# Nanobody substitutions against an XRE family transcriptional regulator

The target was an XRE family transcriptional regulator from Eubacteriales.

Target sequence: MGLEQRFGDRLKAIRLEHRMSQEDFARLLGTSKQVISRYETNQRTPKITVANRYAEILNVPISGLLGESCQPRKMEAAFDDFTCAIQSEIRGLTVENRQKLLEMARIFKLAQEQQKNTKE

Starting nanobody, numbered sequentially: QVQLVEYGGGSVQAGGYLRLSCVASGSISSFSMLGWYRQAPGKERELVASIYKNGTIFYADSVKGRFTISRDNAKNTVYLQMNSLKPEDTAVYYCAAFRPEDPTNAYWGQGTQVTVSS

Backbone model:
């Protein structure tokens, strides 16, 4: 039986093995029961920062939550390979430096919008 | 391979205290999570308290403020200090340990009975 194990399936497996309700698990992870339920039913895909935070709290490798989808396979990488490279670099950063990285991304987005709007 | 044995269970009156110990046959420093669980008759086994490798501690709401989990890696032992015990705390208490590479596969102790009479 070749069952696909997505983030939600792996998250649920950990919760059930730890014998935690969705409410208790949400409290552990700093979120709501509704958010946990949506992840576990695969109705919501987590941002990489959320997945990394949960892996840190649970003390499991991020690959145990995401699987092999974050392994780069080609140097001619599509956006997915760039995303995996960013995840690898973020893993070693402090919370403060992750926040700085997020702010830098926002700055680049604003600059792109300003360039489009400078035709006045 | 790793064996867990619980000690310290027994009978106590409401308002009393007990300290449980869980001794491992091997090193506990590598586990991602160590926890105390309990199972009352006719109920499912539930998490009471857990301590994660990074030091994060979790308590069930029903025991928060009354129970304290701790660990001593040098003695390969996990403790549960149970204060202000209530009759509803009556259960078999189990120690469990989970590895980082497979957090869905646990090592379990055989359990120790805690009975709190009113």
């Amino acid at each position: 039986m070749g069952l696909e194990q997505r983030f939600g399936d792996r998250l649920k497996a950990i919760r059930l093995e730890h014998r935690m309700s969705q409410e208790d698990f949400a409290r552990l992870l700093g979120t709501s029961k509704q958010v946990i339920s949506r992840y576990e039913t695969n109705q919501r895909t987590p941002k990489i920062t959320v997945a990394n935070r949960y892996a840190e709290i649970l003390n499991v490798p991020i690959s145990g939550l995401l699987g092999e989808s974050c392994q780069p396979r080609k140097m001619e990488a599509a956006f997915d390979d760039f995303t995996c490279a960013i995840q690898s670099e973020i893993r070693g950063l402090t919370v403060e430096n992750r926040q700085k990285l997020l702010e830098m991304a926002r700055i680049f987005k604003l600059a792109q919008e300003q360039q489009k709007n400078t035709k006045e | 391979q790793v064996q867990l044995v619980e000690y310290g269970g027994g009978s106590v009156q409401a308002g009393g205290y007990l300290r449980l110990s869980c001794v491992a046959s091997g090193s506990i420093s590598s586990f991602s999570m160590l926890g105390w669980y309990r199972q009352a008759p006719g109920k499912e086994r539930e998490l009471v308290a857990s301590i994660y490798k990074n030091g994060t501690i979790f308590y069930a709401d029903s025991v928060k403020g009354r129970f304290t989990i701790s660990r001593d890696n040098a003695k390969n032992t996990v403790y549960l200090q149970m204060n202000s015990l209530k009759p509803e705390d009556t259960a078999v208490y189990y120690c469990a340990a989970f590895r980082p590479e497979d957090p869905t596969n646990a090592y379990w102790g055989q359990g120790t009975q805690v009975t709190v009479s009113s």

All structures and binding effects described here were computed rather than measured.

## Tyr52Leu

Tyr52Leu in the binder's CDR2 was predicted to impair binding. The tyrosine had rested against target His18, Leu28 and Leu58, whereas the variant could not be placed reliably. Leucine is also hydrophobic, but probably lacked the reach and flat face that this patch required.

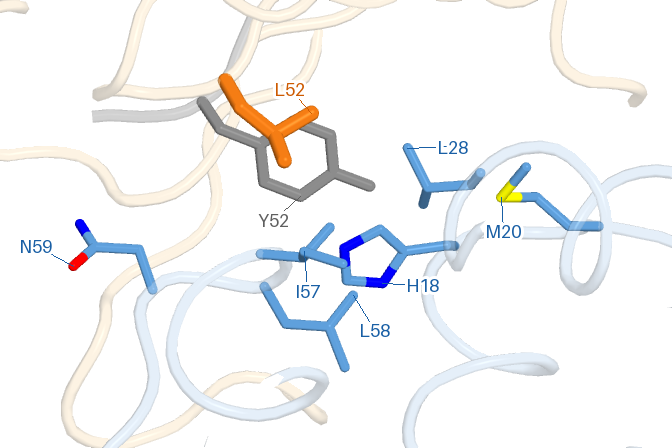
Tyr52Leu near target His18, Leu28 and Leu58, with the old side chain gray, the new one orange and target residues blue. Only one of the repeated predictions is pictured each time, with dashes for its possible hydrogen bonds; the discussion ignores those that don't recur across predictions.

## Phe58Ile/Thr104Ser

Combining Phe58Ile in CDR2 with Thr104Ser in CDR3 impaired predicted binding. Phe58 had covered target Met20, Asp24, Arg27 and Leu28, while Thr104 had touched Ala13 and Ile14. Both replacements removed nonpolar surface, but the variant's position was uncertain and their effects could not be separated.

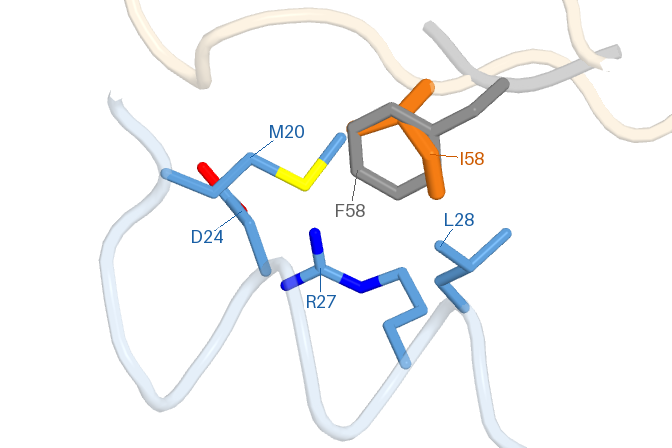
Phe58Ile beside target Met20, Asp24, Arg27 and Leu28.

## Tyr59Leu/Thr104Ser

Tyr59Leu in CDR2, paired with Thr104Ser, left predicted binding essentially unchanged. Binder residue 59 kept its hydrogen bond to target Arg27, which used the binder's backbone and so needed no tyrosine ring. Ser104 lost the threonine's contacts with Ala13 and Ile14, suggesting that these were dispensable and that Phe58Ile was the likelier liability in the previous trial.

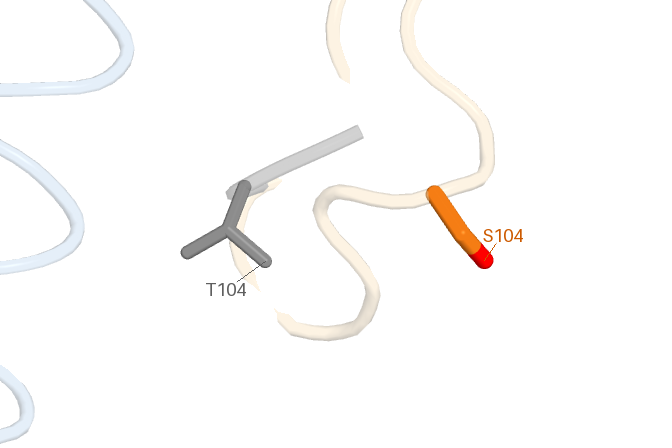
Thr104Ser, with the old binder overlaid on the new pose and no target residue close enough to draw.

## Phe58Lys

Phe58Lys was predicted to impair binding, and no dependable binding mode emerged. A flexible, charged chain was presumably a poor replacement for the ring lying across target Met20 and Leu28, even with acidic Asp24 nearby.

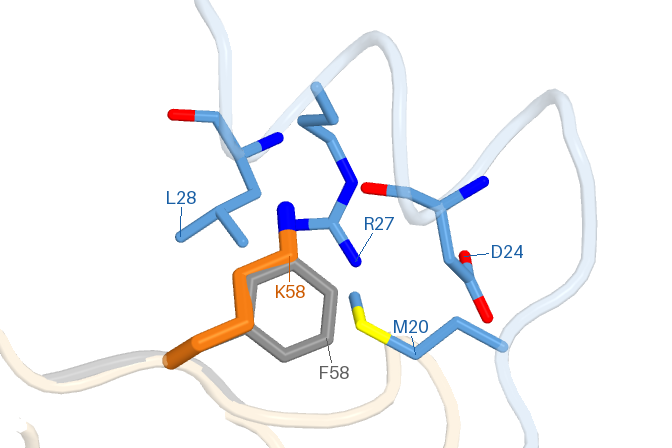
Phe58Lys overlaid on the earlier design's pose, near target Met20, Asp24, Arg27 and Leu28.

## Asn54Arg/Thr104Arg

Predicted binding improved with Asn54Arg in CDR2 and Thr104Arg in CDR3, and this variant replaced the starting design as the incumbent. Asn54 had hydrogen-bonded to the backbone of target Glu56, whereas Arg54 only grazed Glu56 and Asn59. Arg104 held no lasting contact, but binder Asn105 gained a hydrogen bond to target Glu17. Added positive charge may have suited these glutamates, although neither substitution could be credited individually.

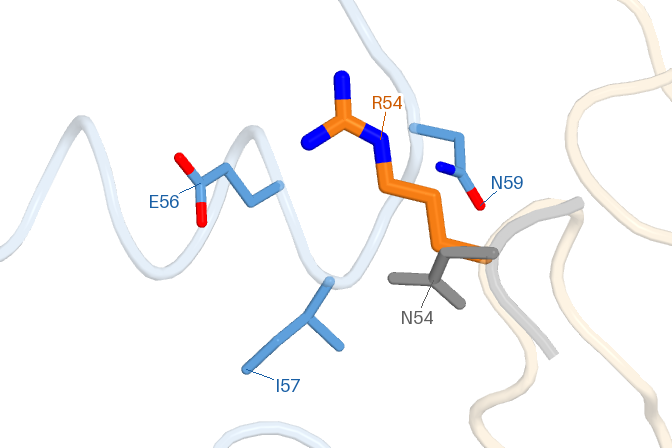
Asn54Arg beside target Glu56, Ile57 and Asn59.

## Phe58Val

On the new incumbent, Phe58Val was predicted to impair binding severely. The complex could not be modelled with confidence. Valine's short, branched side chain probably could not span the target surface from Met20 to Leu28, so hydrophobicity alone appeared insufficient.

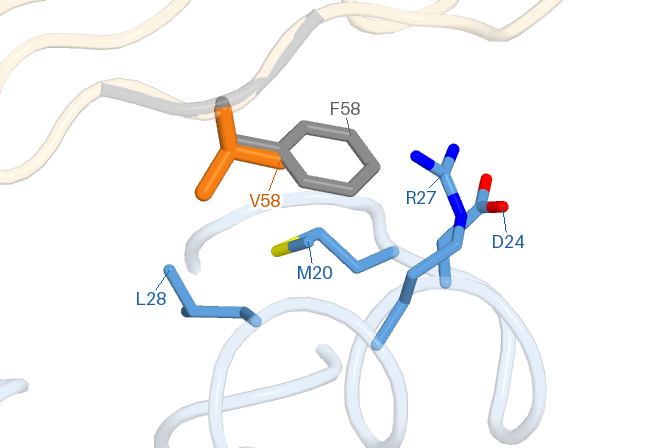
Phe58Val overlaid on the earlier design's pose, near target Met20, Asp24, Arg27 and Leu28.

## Ser32Pro/Tyr52Leu

Ser32Pro in CDR1, together with Tyr52Leu, greatly impaired predicted binding. In the incumbent, Ser32 touched target Asn59, and Tyr52 hydrogen-bonded to His18 in addition to its earlier packing. The variant had no reliable placement. Loss of the tyrosine had already been unfavorable; proline may also have constrained CDR1, but its contribution was not isolated.

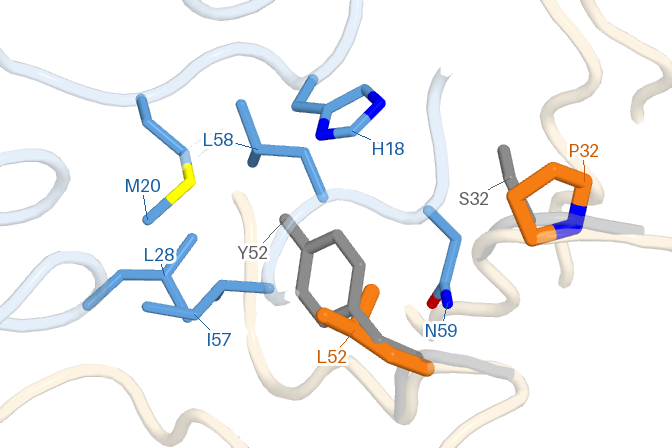
Ser32Pro/Tyr52Leu overlaid on the earlier design's pose, near target His18, Leu28, Leu58 and Asn59.

## Thr56Leu

Thr56Leu in CDR2 was predicted to impair binding sharply. Threonine had only brushed target Leu28 and Ile57, whereas leucine settled against Leu28, and binder Arg54 gained a hydrogen bond to the backbone of target Glu56. These apparently favorable contacts did not explain the outcome.

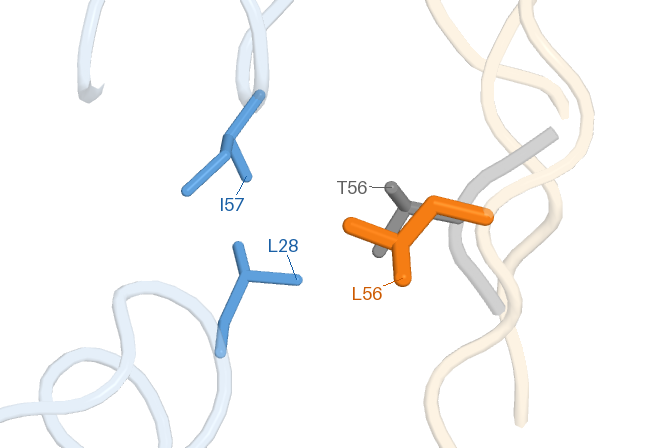
Thr56Leu beside target Leu28 and Ile57.

## Phe58Gln

A large impairment of binding was predicted for Phe58Gln, with the nanobody's placement again unresolved. Polar glutamine, like isoleucine, lysine and valine, lacked an aromatic ring. The series suggested that a broad, flat side chain was needed over target Met20, Asp24, Arg27 and Leu28.

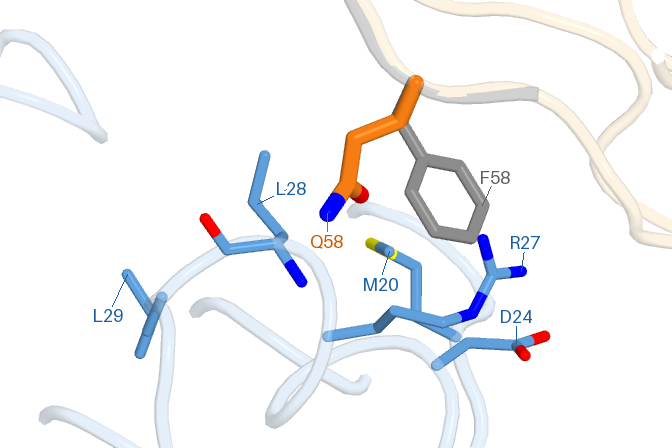
Phe58Gln overlaid on the earlier design's pose, near target Met20, Asp24, Arg27 and Leu28.

## Phe98Trp

Phe98Trp in CDR3 was predicted to improve binding and was carried forward. Phenylalanine had contacted target Glu17 and His18; tryptophan retained both and extended to Ile14 and Val60. Binder Thr56 also came to rest against target Ile57. The larger indole ring probably filled more of the space between the helix bearing His18 and the loop bearing Val60.

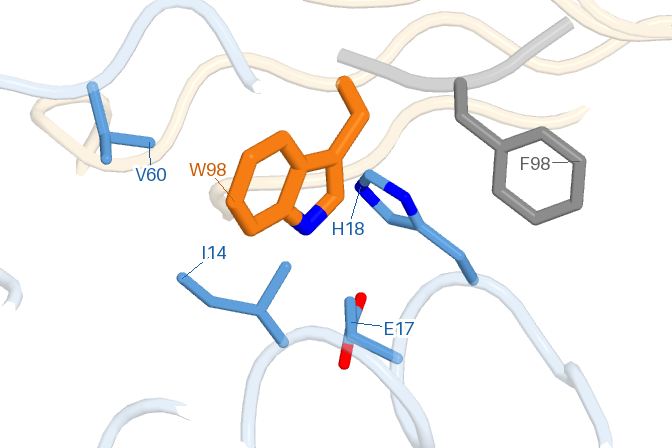
Phe98Trp among target Ile14, Glu17, His18 and Val60.

## Pro100Tyr

Pro100Tyr, also in CDR3, improved predicted binding further and joined the incumbent. Proline had reached only target Val60, while tyrosine lay across Val60, Pro61 and Gly64. Glycine has no side chain, so it plausibly left room for a ring to lie close against the target's backbone.

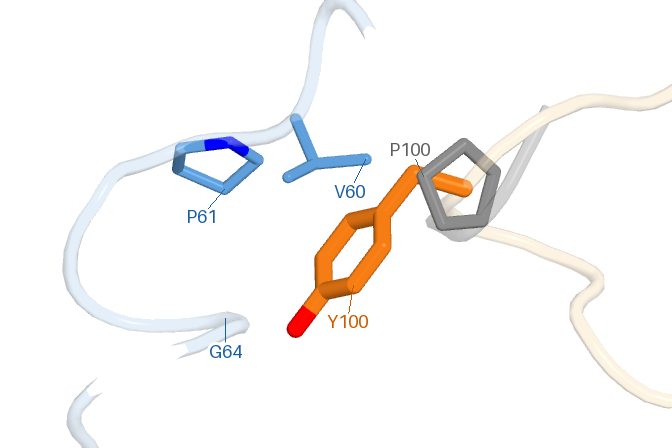
Pro100Tyr beside target Val60, Pro61 and Gly64.

## Tyr100Phe

Tyr100Phe had no appreciable effect on predicted binding, and tyrosine was retained. Phenylalanine preserved the contacts with target Val60, Pro61 and Gly64, implying that the ring mattered more than the hydroxyl. Binder Arg45 also ceased to sit near the like-charged target Arg19, without evident net benefit.

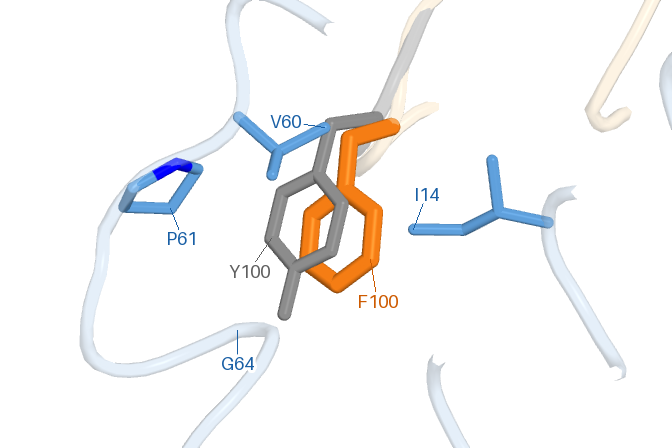
Tyr100Phe near target Val60, Pro61 and Gly64, with the old binder overlaid on the new pose.

## Tyr100His

Tyr100His was predicted to impair binding. Histidine still touched target Val60 and Pro61 but no longer reached Gly64. Its smaller, more polar ring probably covered this nonpolar patch less well than tyrosine or phenylalanine.

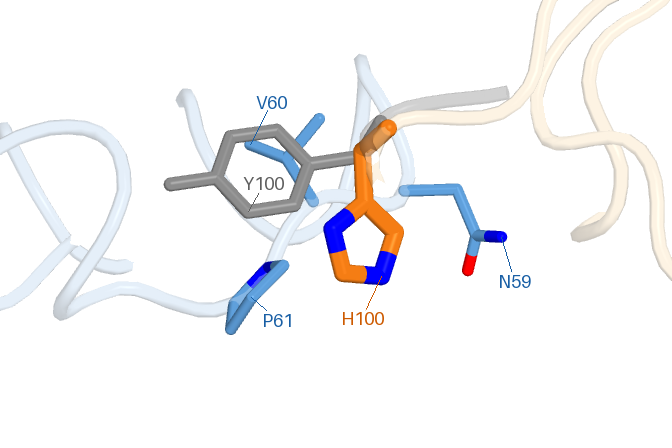
Tyr100His near target Asn59, Val60 and Pro61, with the old binder overlaid on the new pose.

## Pro103Gly

Predicted binding was about the same after Pro103Gly in CDR3, which was not adopted. Pro103 had contacted target Ile14 and Val60 in the starting design, but by this stage it merely skimmed Glu17. Glycine made no persistent contact, so there had apparently been little to lose.

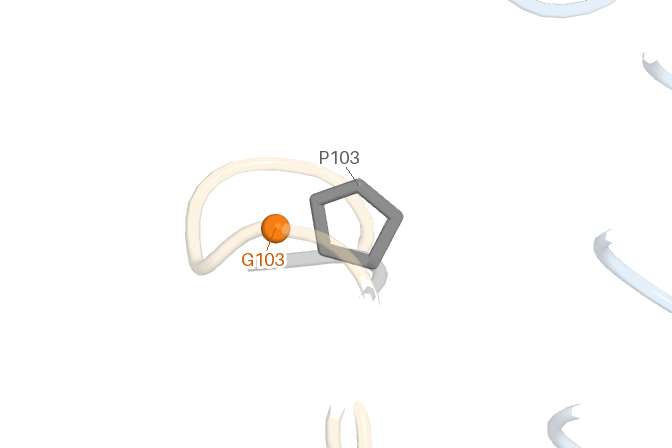
Pro103Gly, with the old binder overlaid on the new pose and no target residue close enough to draw.

## Lys53Trp/Ala106Thr

Lys53Trp in CDR2 and Ala106Thr in CDR3 were together predicted to improve binding, yielding a new incumbent. Tryptophan took over lysine's contact with target Asn59, and Thr106 lightly touched Glu17, where alanine had had no stable partner. Binder Arg104 formed a salt bridge with Glu17, while Trp98 stopped packing against that residue and Arg45 was no longer close to target Arg19. The broader ring or the more favorable charge arrangement could have helped, but neither substitution was tested alone.

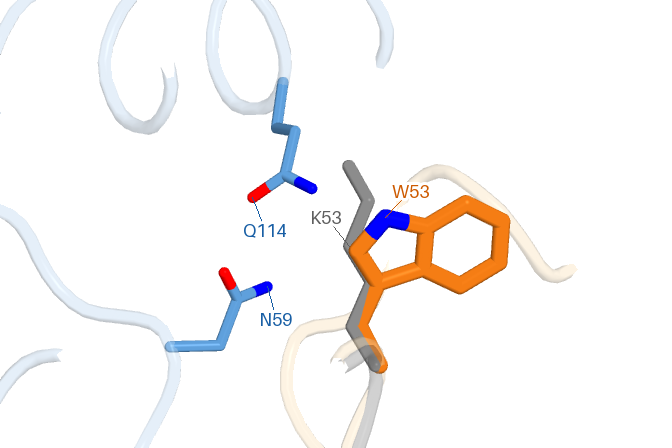
Lys53Trp near target Asn59 and Gln114, with the old binder overlaid on the new pose.

## Thr56His

Thr56His made little difference to predicted binding, so threonine stayed. Histidine kept the contact with target Ile57 and added packing and a hydrogen bond with target Glu56. Because this larger residue was tolerated, size alone was unlikely to explain the earlier result with leucine.

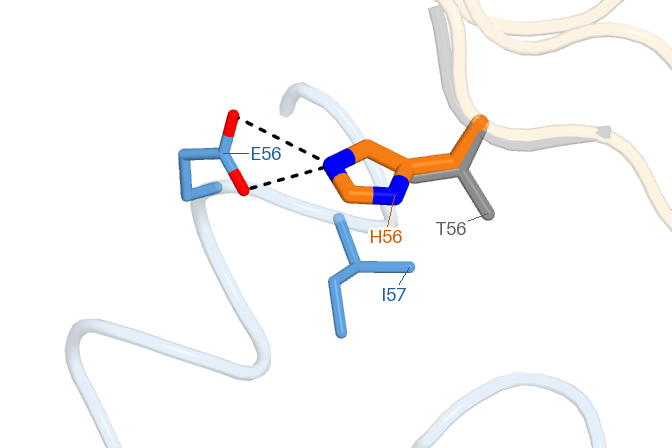
Thr56His near target Glu56 and Ile57, with the old binder overlaid on the new pose.

## Final design and target preferences

The best design carried Lys53Trp/Asn54Arg/Phe98Trp/Pro100Tyr/Thr104Arg/Ala106Thr. Its interface was modelled with confidence, and it was predicted to bind far better than the starting nanobody.

Final sequence: QVQLVEYGGGSVQAGGYLRLSCVASGSISSFSMLGWYRQAPGKERELVASIYWRGTIFYADSVKGRFTISRDNAKNTVYLQMNSLKPEDTAVYYCAAWRYEDPRNTYWGQGTQVTVSS

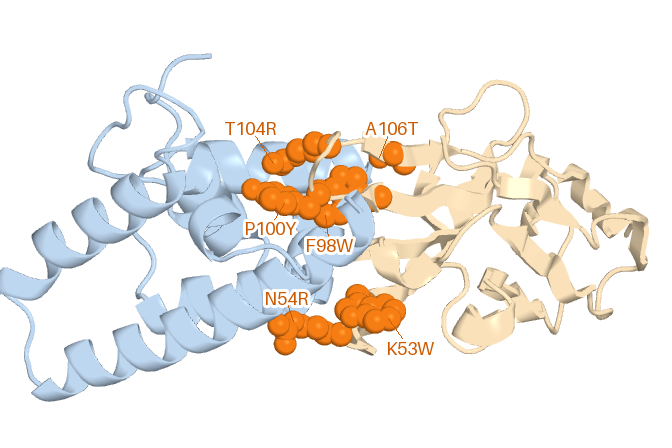
The final complex, with the target pale blue, the binder pale orange and side chains differing from the start shown as orange spheres.

The predictions favored an interface carried by aromatic side chains. In CDR2, these were Tyr52 against target His18, Leu28 and Leu58, and Phe58 across Met20, Asp24, Arg27 and Leu28. In CDR3, they were tryptophan at position 98, which contacted Ile14, His18 and Val60 and finally hydrogen-bonded to Glu17, and tyrosine or phenylalanine at position 100, over Val60, Pro61 and Gly64.

Around these rings, the final model placed binder Met33 and Tyr37 against target His18, and Ser32 and Trp53 against Asn59. Salt bridges joined binder Asp61 to target Arg27 and binder Arg104 to target Glu17. Support for Trp53, Arg54, Arg104 and Thr106 came only from paired substitutions, while binder positions 59 and 103 tolerated the replacements tried.

The predictions argued against non-aromatic residues at binder position 58, leucine at 52 or 56, and histidine at 100. They favored preserving the CDR2 rings and extending aromatic coverage from CDR3, while added contacts at position 56 brought no gain.